Scientist: The target is UPF0178 protein THS5294_00270, from Alphaproteobacteria.

Target sequence: MRRILVDADACPVKPEIYKVAYRTNVPVVLVSNSYLRLPAHPLLSQLVVSDGFDAADDKLVEMCTPRDVVITSDILLAERVLGKEAAALDPKGSEFTSASIGSAVATRAIMADVRAGLEGMTAGGSKPFSDRDRSAFLNALDRVLVRLSR

Starting binder: SPPMKQQMEHVMKLLIYVMREFAKMGREEMKEIVREFFEGDSAKKMKEMYEMIRFLMAEINKDYDDPKMKKTADKMFDIMEELIAEQEKKDGQ

Co-folded model of the target and the binder:
């Protein structure tokens, strides 16, 4: 059975996840270090883990299967999730793959992300999540779930 | 604090990834990637980014006492220092 597993503490696309879950009848498990206020819906559940900084990540890796998609922006978590043959999807709609992780091309792209992150730390914040980002995520999650249905 | 802490933690995770990949590389390939990272920067800007990365790597090392990662980071810092010195010369200083 397919599931959407969410690295939930800083996930900016929870409403978009819920929309897709309701449409596709796919359960969502939000994993976090703290209690979340969720809509009352049979498809939505949460798992609150103890306060270890890595506790939520460890739980996500432990529970994920090849039938699951993990929603995360964390490249280190994504690596571990791909090692379990689960899918990993970024909130901006980019899917992590073995080809997109662990290549020289990927390393250059990650260095650019380091630079953007450093600039965000000095410029007073990162660019907000746009409607285009949210639409790209919706479309990407739909595609991943269709793939997992087979 | 929470938005800045999240941004700092995000960059630290990217740096851990980069250190693992740099450990698999020779110095020439690493230097080319670091040169691209600094492309277009003044020596002053390069120094600012170098110092921020140094700070973040020190924070990583508090939790991840990994001699291989520390050795790789030191190689990266040596390369950064070389490129900054070259850029200082170009900037007319």
């Amino acid at each position: 059975m397919r599931r959407i597993l969410v690295d939930a503490d800083a996930c900016p696309v929870k409403p978009e996840i819920y929309k897709v879950a309701y449409r596709t009848n796919v359960p969502v498990v939000l994993v976090s270090n703290s209690y979340l206020r969720l809509p009352a819906h049979p498809l939505l559940s949460q798992l609150v883990v103890s306060d270890g900084f890595d506790a939520a990540d460890d739980k996500l890796v432990e529970m994920c299967t090849p039938r699951d998609v993990v929603i995360t922006s964390d490249i280190l978590l994504a690596e571990r999730v791909l090692g379990k043959e689960a899918a990993a999807l970024d909130p901006k709609g980019s899917e992590f793959t073995s080809a997109s992780i662990g290549s020289a091309v990927a390393t250059r792209a990650i260095m650019a992300d380091v630079r953007a992150g450093l600039e965000g730390m000095t410029a007073g914040g990162s660019k907000p999540f746009s409607d285009r980002d949210r639409s790209a995520f919706l479309n990407a999650l739909d595609r991943v779930l269709v793939r997992l249905s087979r | 604090s929470p938005p800045m802490k999240q941004q700092m933690e995000h960059v630290m995770k990217l740096l851990i990834y980069v250190m693992r990949e740099f450990a698999k590389m020779g110095r020439e390939e690493m230097k080319e990637i670091v040169r691209e990272f600094f492309e277009g920067d003044s020596a002053k800007k390069m120094k600012e980014m170098y110092e921020m990365i140094r700070f973040l790597m020190a924070e990583i090392n508090k939790d991840y006492d990994d001699p291989k990662m520390k050795k790789t980071a030191d190689k990266m810092f040596d390369i950064m220092e070389e490129l900054i010195a070259e850029q200082e010369k170009k900037d007319g200083q």

Colleague: All the structures and binding effects here come from computation, not measurement.

Scientist: What happens when the binder takes E9D in helix 1 and E32D in helix 2?

Colleague: Computed binding holds steady, so the start remains the running best. Glu9 has no stable partner, while the shorter Asp9 rests against the target's Phe53. Position 32 only grazes the target's Arg108 with either acid.

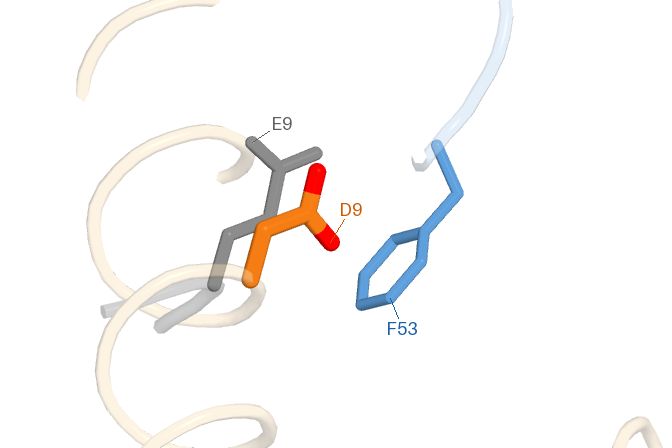
E9D is shown beside target Phe53, with the old side chain gray, the new one orange and the target's residues blue. Here and below, any dashes link polar atoms that lie close in one sampled model; the discussion ignores those that don't recur across predictions.

Scientist: What about D41L, in the loop after helix 2?

Colleague: The predicted effect is neutral, and Asp41 stays. Its salt bridge with the target's Arg115 gives way to leucine packing, and the binder's Glu39 gains a backbone hydrogen bond to that arginine. These changes may offset each other.

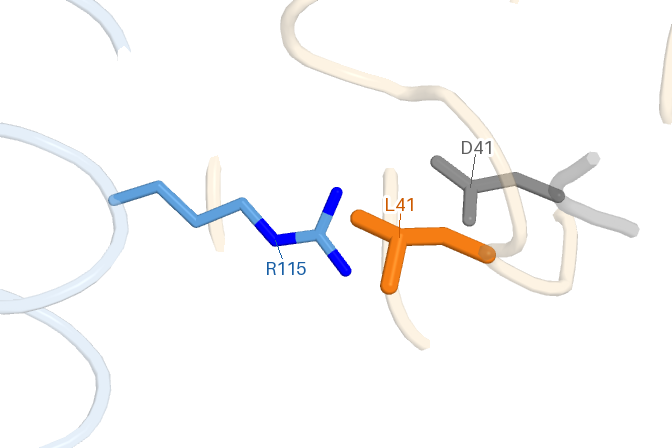
D41L is shown with target Arg115.

Scientist: And K45L, in helix 3?

Colleague: Computed binding hardly moves, and the swap is dropped. Lys45 only skims the target's Arg115 and Glu119, and leucine just brushes Arg115, so there seems little to gain or lose.

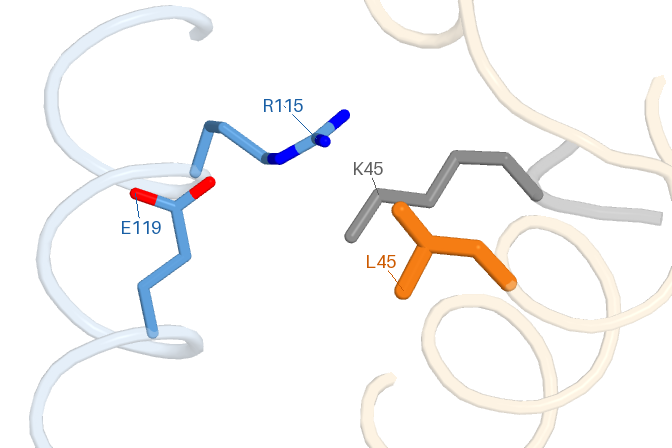
K45L is shown with target Arg115 and Glu119.

Scientist: Back in helix 1, what does I16V do?

Colleague: It leaves computed binding about level, so Ile16 remains. Both branched side chains lie against the target's Leu76, suggesting that isoleucine's extra carbon matters little.

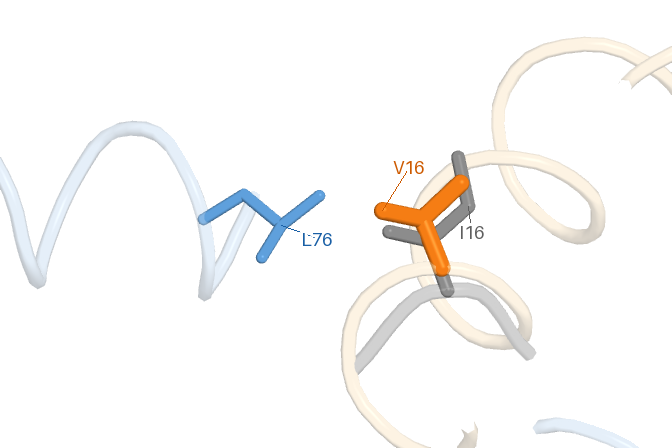
I16V is shown with target Leu76.

Scientist: How does K13R fare in the same helix?

Colleague: Its predicted effect is neutral, and Lys13 stays. Lysine touches the target's Leu76 and forms a salt bridge with Asp74. Arginine keeps both, adds a bridge to the target's Asp57, and meets its Phe53 through packing and a backbone hydrogen bond. The richer contacts don't explain the flat result.

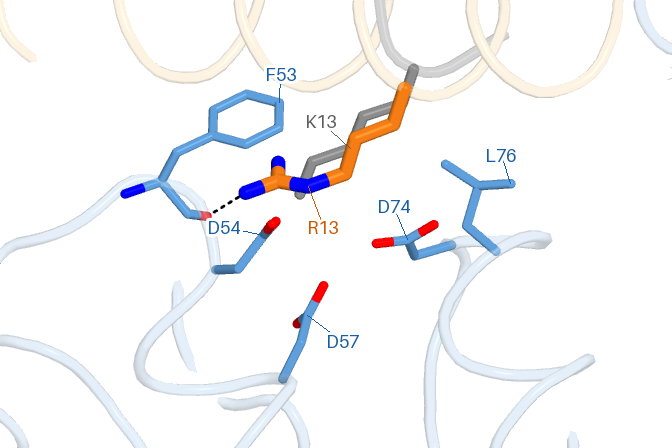
K13R is shown with target Phe53, Asp54, Asp57, Asp74 and Leu76.

Scientist: What if E9Q removes the charge at position 9?

Colleague: Computed binding is essentially unchanged, so the start is still the running best. Unlike Glu9, glutamine settles against the target's Phe53, but as with aspartate, that contact appears insufficient.

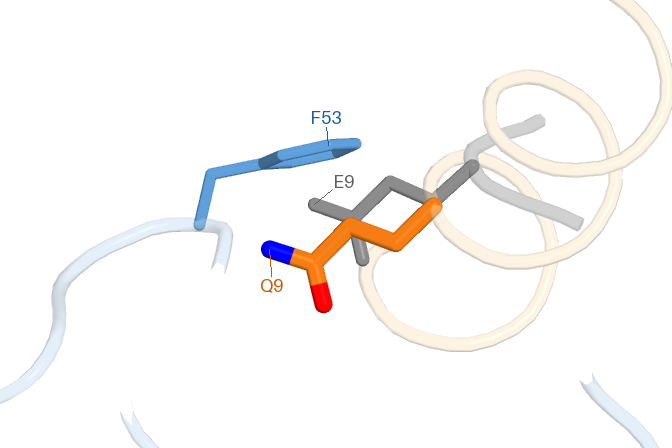
E9Q is shown with target Phe53.

Scientist: And reversing the charge, with E9K?

Colleague: Computed binding goes up, making this the running best. Lys9 also reaches the target's Phe53. Elsewhere, the binder's Lys5 gains a salt bridge to target Asp51, and its Gln6 and Met12 meet target Asp9 and Phe53, respectively, though some packing against target Leu76 and Met121 is lost. Since aspartate and glutamine reach Phe53 without benefit, the likely difference is a positive charge facing an acidic part of the target.

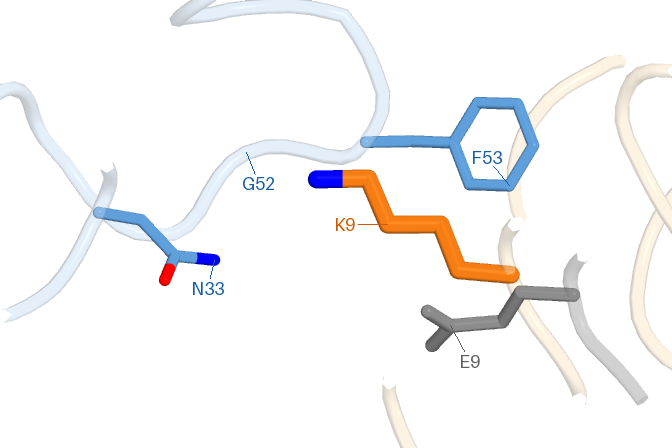
E9K is shown with target Asn33, Gly52 and Phe53.

Scientist: With Lys9 in place, what comes of Y17F in helix 1?

Colleague: The predicted effect is negative, so Tyr17 is retained. Its ring sits against the target's Ile75, Leu76 and Ile110, and it hydrogen-bonds to the backbone of Gly102. Phenylalanine keeps that packing and adds target Ile101, but lacks the hydroxyl for the bond, which probably accounts for the loss.

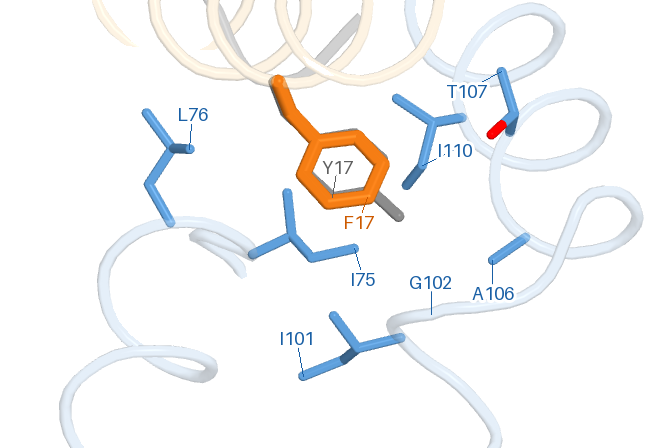
Y17F is shown with target residues including Ile75, Leu76, Ile101, Gly102 and Ile110.

Scientist: What about R20N, a turn further along?

Colleague: Down goes computed binding, and Arg20 stays. Arginine forms a salt bridge with the target's Glu79, whereas the short, neutral asparagine only grazes its Leu76. The binder's Glu21 also ends up near Glu79, so Arg20 may both attract that acid and ease the repulsion between the glutamates.

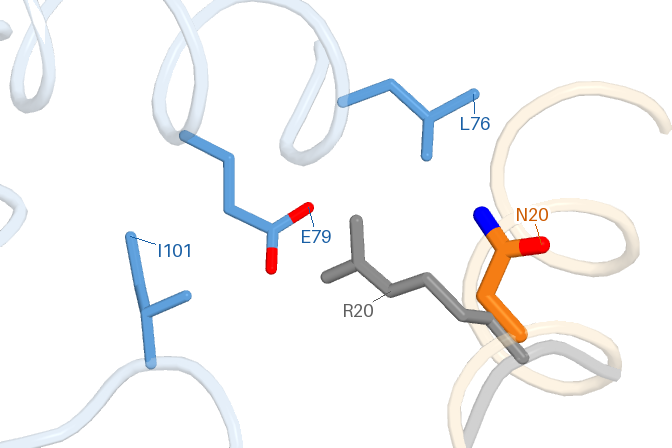
R20N is shown with target Leu76, Glu79 and Ile101.

Scientist: The next step pairs V11L in helix 1 with D63R in helix 3. What happens?

Colleague: Together they have a positive predicted effect, and both join the running best. Val11 touches the target's Gly117 and Leu118; the larger leucine also reaches its Val114 and Met121, although the binder's Met8 loses Met121. Arg63 lies against the target's Phe53, which Asp63 scarcely reaches. Fuller hydrophobic packing or a more suitable charge near the target's acids could be responsible, but neither swap is tested alone.

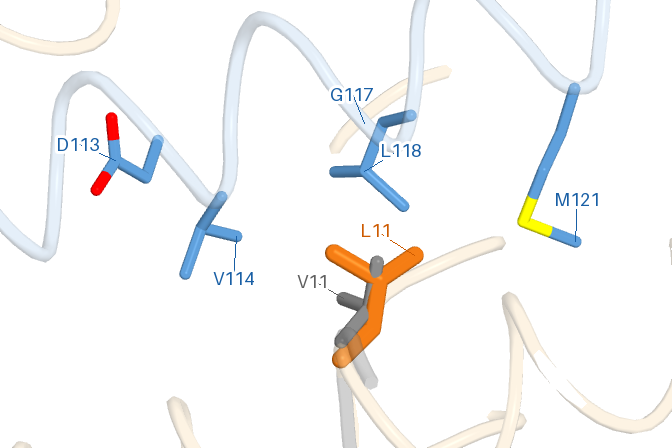
V11L is shown with target Asp113, Val114, Gly117, Leu118 and Met121.

Scientist: How does E21R, in helix 1, compare with that design?

Colleague: Computed binding goes down, and Glu21 is kept. Glutamate rests against the target's Gly102; arginine adds a hydrogen bond to that backbone and touches target Thr107. However, the binder's Tyr17 shifts its hydrogen bond from Gly102 to target Ile101, its Arg20 loses the bridge to target Glu79, and its Phe22 leaves Thr107. The new arginine seems to gain contacts at its neighbours' expense.

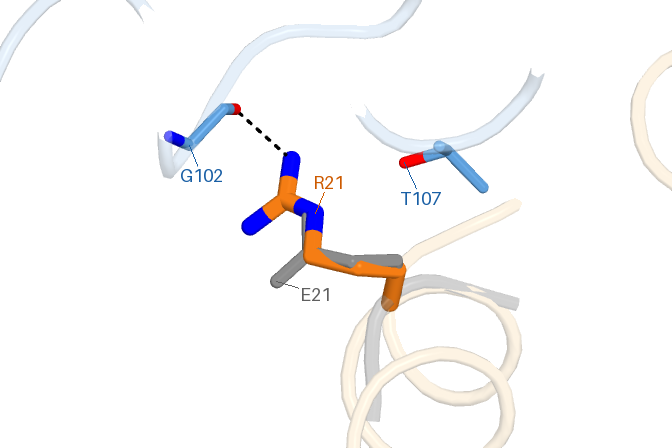
E21R is shown with target Gly102 and Thr107.

Scientist: What does the loop swap D41L do on the current running best?

Colleague: Again there is no real change in computed binding, so Asp41 remains. As before, packing and a backbone hydrogen bond from the binder's Glu39 replace the salt bridge to target Arg115. This time the binder's Leu11 also loses target Met121, and its Glu32 loses a bridge to target Arg108.

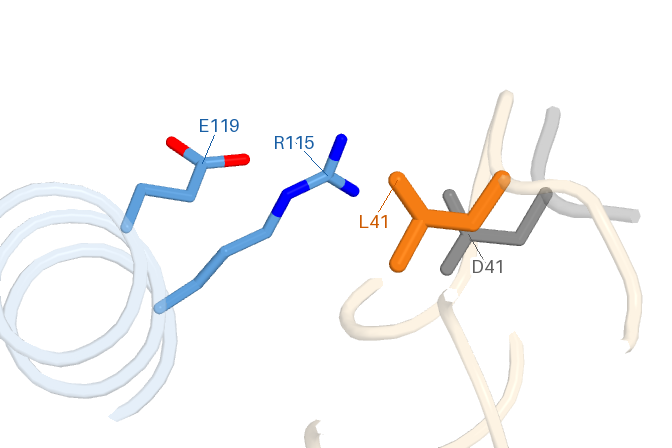
D41L is shown with target Arg115 and Glu119.

Scientist: And L14Q, in the middle of helix 1?

Colleague: The predicted effect is positive, and Gln14 enters the running best. Leucine touches the target's Ile110, Asp113 and Val114, while glutamine keeps only Ile110 and Val114. Next door, the binder's Lys13 gains a salt bridge to target Asp54 and contact with Leu76, giving up a hydrogen bond to the target's Phe53 backbone. That rearrangement may help, but glutamine's own contacts don't explain the gain.

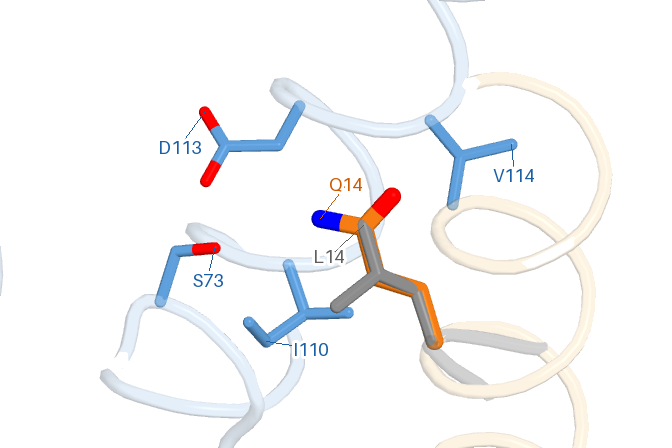
L14Q is shown with target Ser73, Ile110, Asp113 and Val114.

Scientist: What about K13F together with M25F, in the loop after helix 1?

Colleague: Computed binding goes down sharply, and neither swap is kept. Phe13 still sits against the target, but cannot form lysine's salt bridges with its Asp54, Asp57 and Asp74. Phe25 keeps methionine's contact with target Thr107 and adds Ala104, while the binder's Phe22 loses target Met111. An uncharged ring among those acids is the likeliest cause, though this step doesn't separate the swaps.

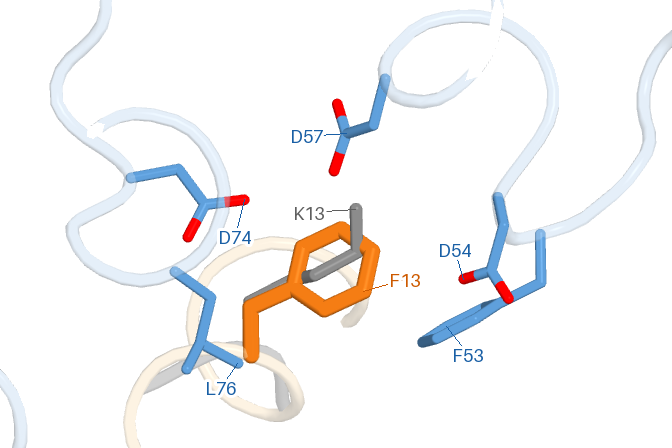
K13F is shown with target Phe53, Asp54, Asp57, Asp74 and Leu76.

Scientist: Suppose K9W is combined with Y17F?

Colleague: That pair has a negative predicted effect, so the running best stands. Trp9 covers the target's Gly52 and Phe53, but loses the charge and the hydrogen bond that Lys9 now makes to the Phe53 backbone. Phe17 again gives up the bond to target Gly102. Since Y17F alone lowers computed binding, tryptophan's share is unclear.

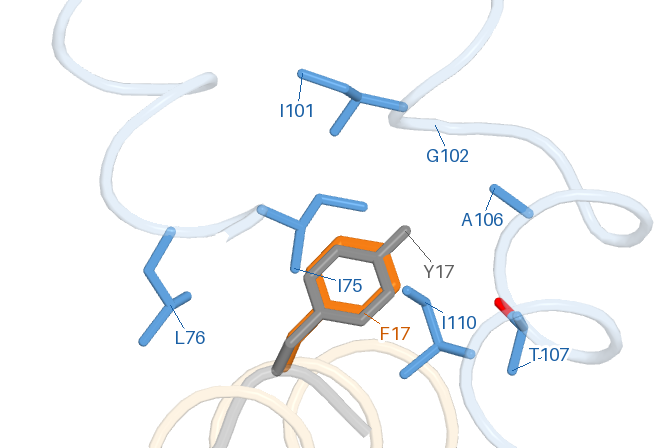
Y17F is shown with target residues including Ile75, Leu76, Ile101, Gly102 and Ile110.

Scientist: What does M49R do in helix 3?

Colleague: Computed binding stays about the same, and Met49 is retained. Both side chains lie against the target's Arg115 and Leu118. Arginine adds a salt bridge to target Glu119 but brings its charge close to Arg115, so attraction and repulsion may cancel.

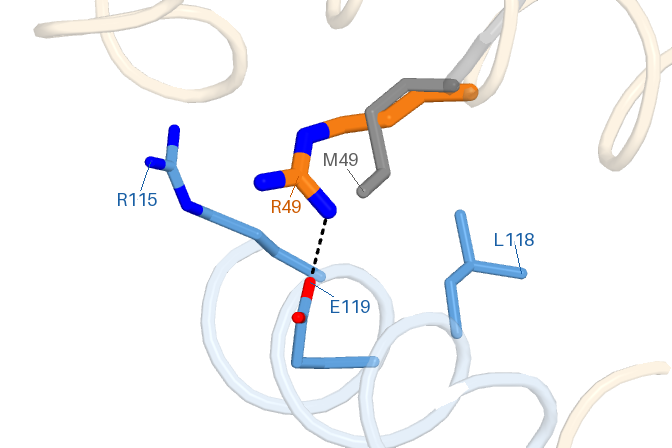
M49R is shown with target Arg115, Leu118 and Glu119.

Scientist: And Q6R, early in helix 1?

Colleague: The predicted effect is neutral, so Gln6 stays. Either residue touches the target's Asp9, and arginine forms no salt bridge there despite the opposite charge.

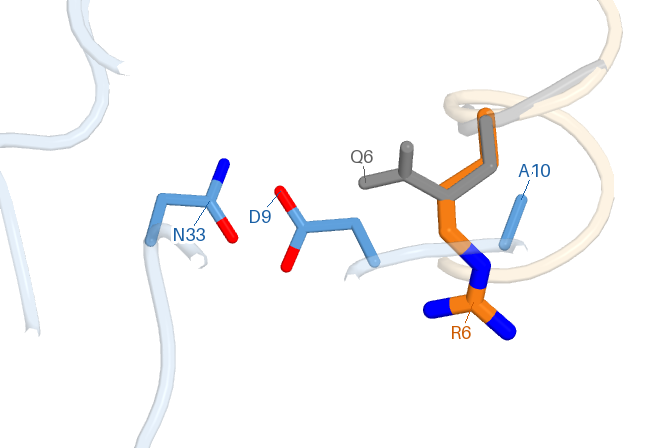
Q6R is shown with target Asp9, Ala10 and Asn33.

Scientist: Which design is best overall?

Colleague: The one carrying E9K, V11L, L14Q and D63R. Its computed binding is far above the starting design's, and its interface is predicted with confidence.

Its sequence is: SPPMKQQMKHLMKQLIYVMREFAKMGREEMKEIVREFFEGDSAKKMKEMYEMIRFLMAEINKRYDDPKMKKTADKMFDIMEELIAEQEKKDGQ

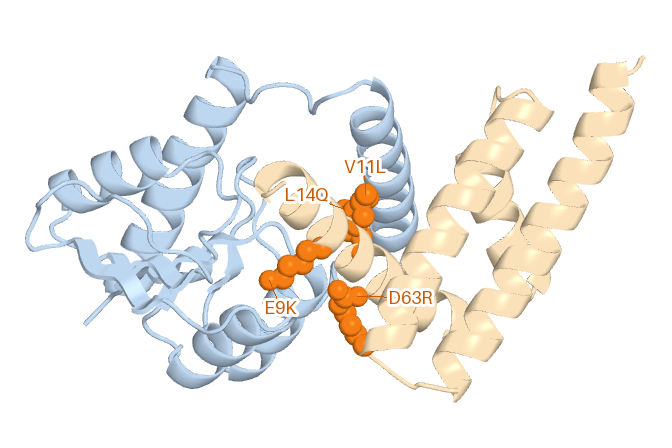
The whole final complex is shown with the target pale blue, the binder pale orange and the side chains that differ from the start as orange spheres.

Scientist: So what does this target want from a binder?

Colleague: The predictions favor a first helix that brings positive charge to the acidic patch around the target's Phe53. That means lysine at binder position 9, and lysine or arginine at 13 to pair with the target's aspartates. Further along, they favor tyrosine at 17, whose hydroxyl reaches the target's Gly102 backbone, and arginine at 20, opposite its Glu79.

Along the target helix from Thr107 to Thr122, the modelled packing comes largely from hydrophobic binder residues, including Leu11, Leu15, Val18, Phe22, Ile33, Phe37, Met49, Met52 and Ile53. Position 14 is an exception, where glutamine is preferred to leucine. Leu11 and Arg63 are supported only as a pair, while positions 6, 16, 32, 41, 45 and 49 tolerate the swaps tried without benefit.

The predictions argue against removing the binder's Tyr17 hydroxyl, replacing its Arg20 with a short neutral residue, putting arginine at 21 and, probably, removing the charge at 13. Extra contacts alone are a poor guide: the favored side chains tend to suit the local charge and leave their neighbours' salt bridges intact.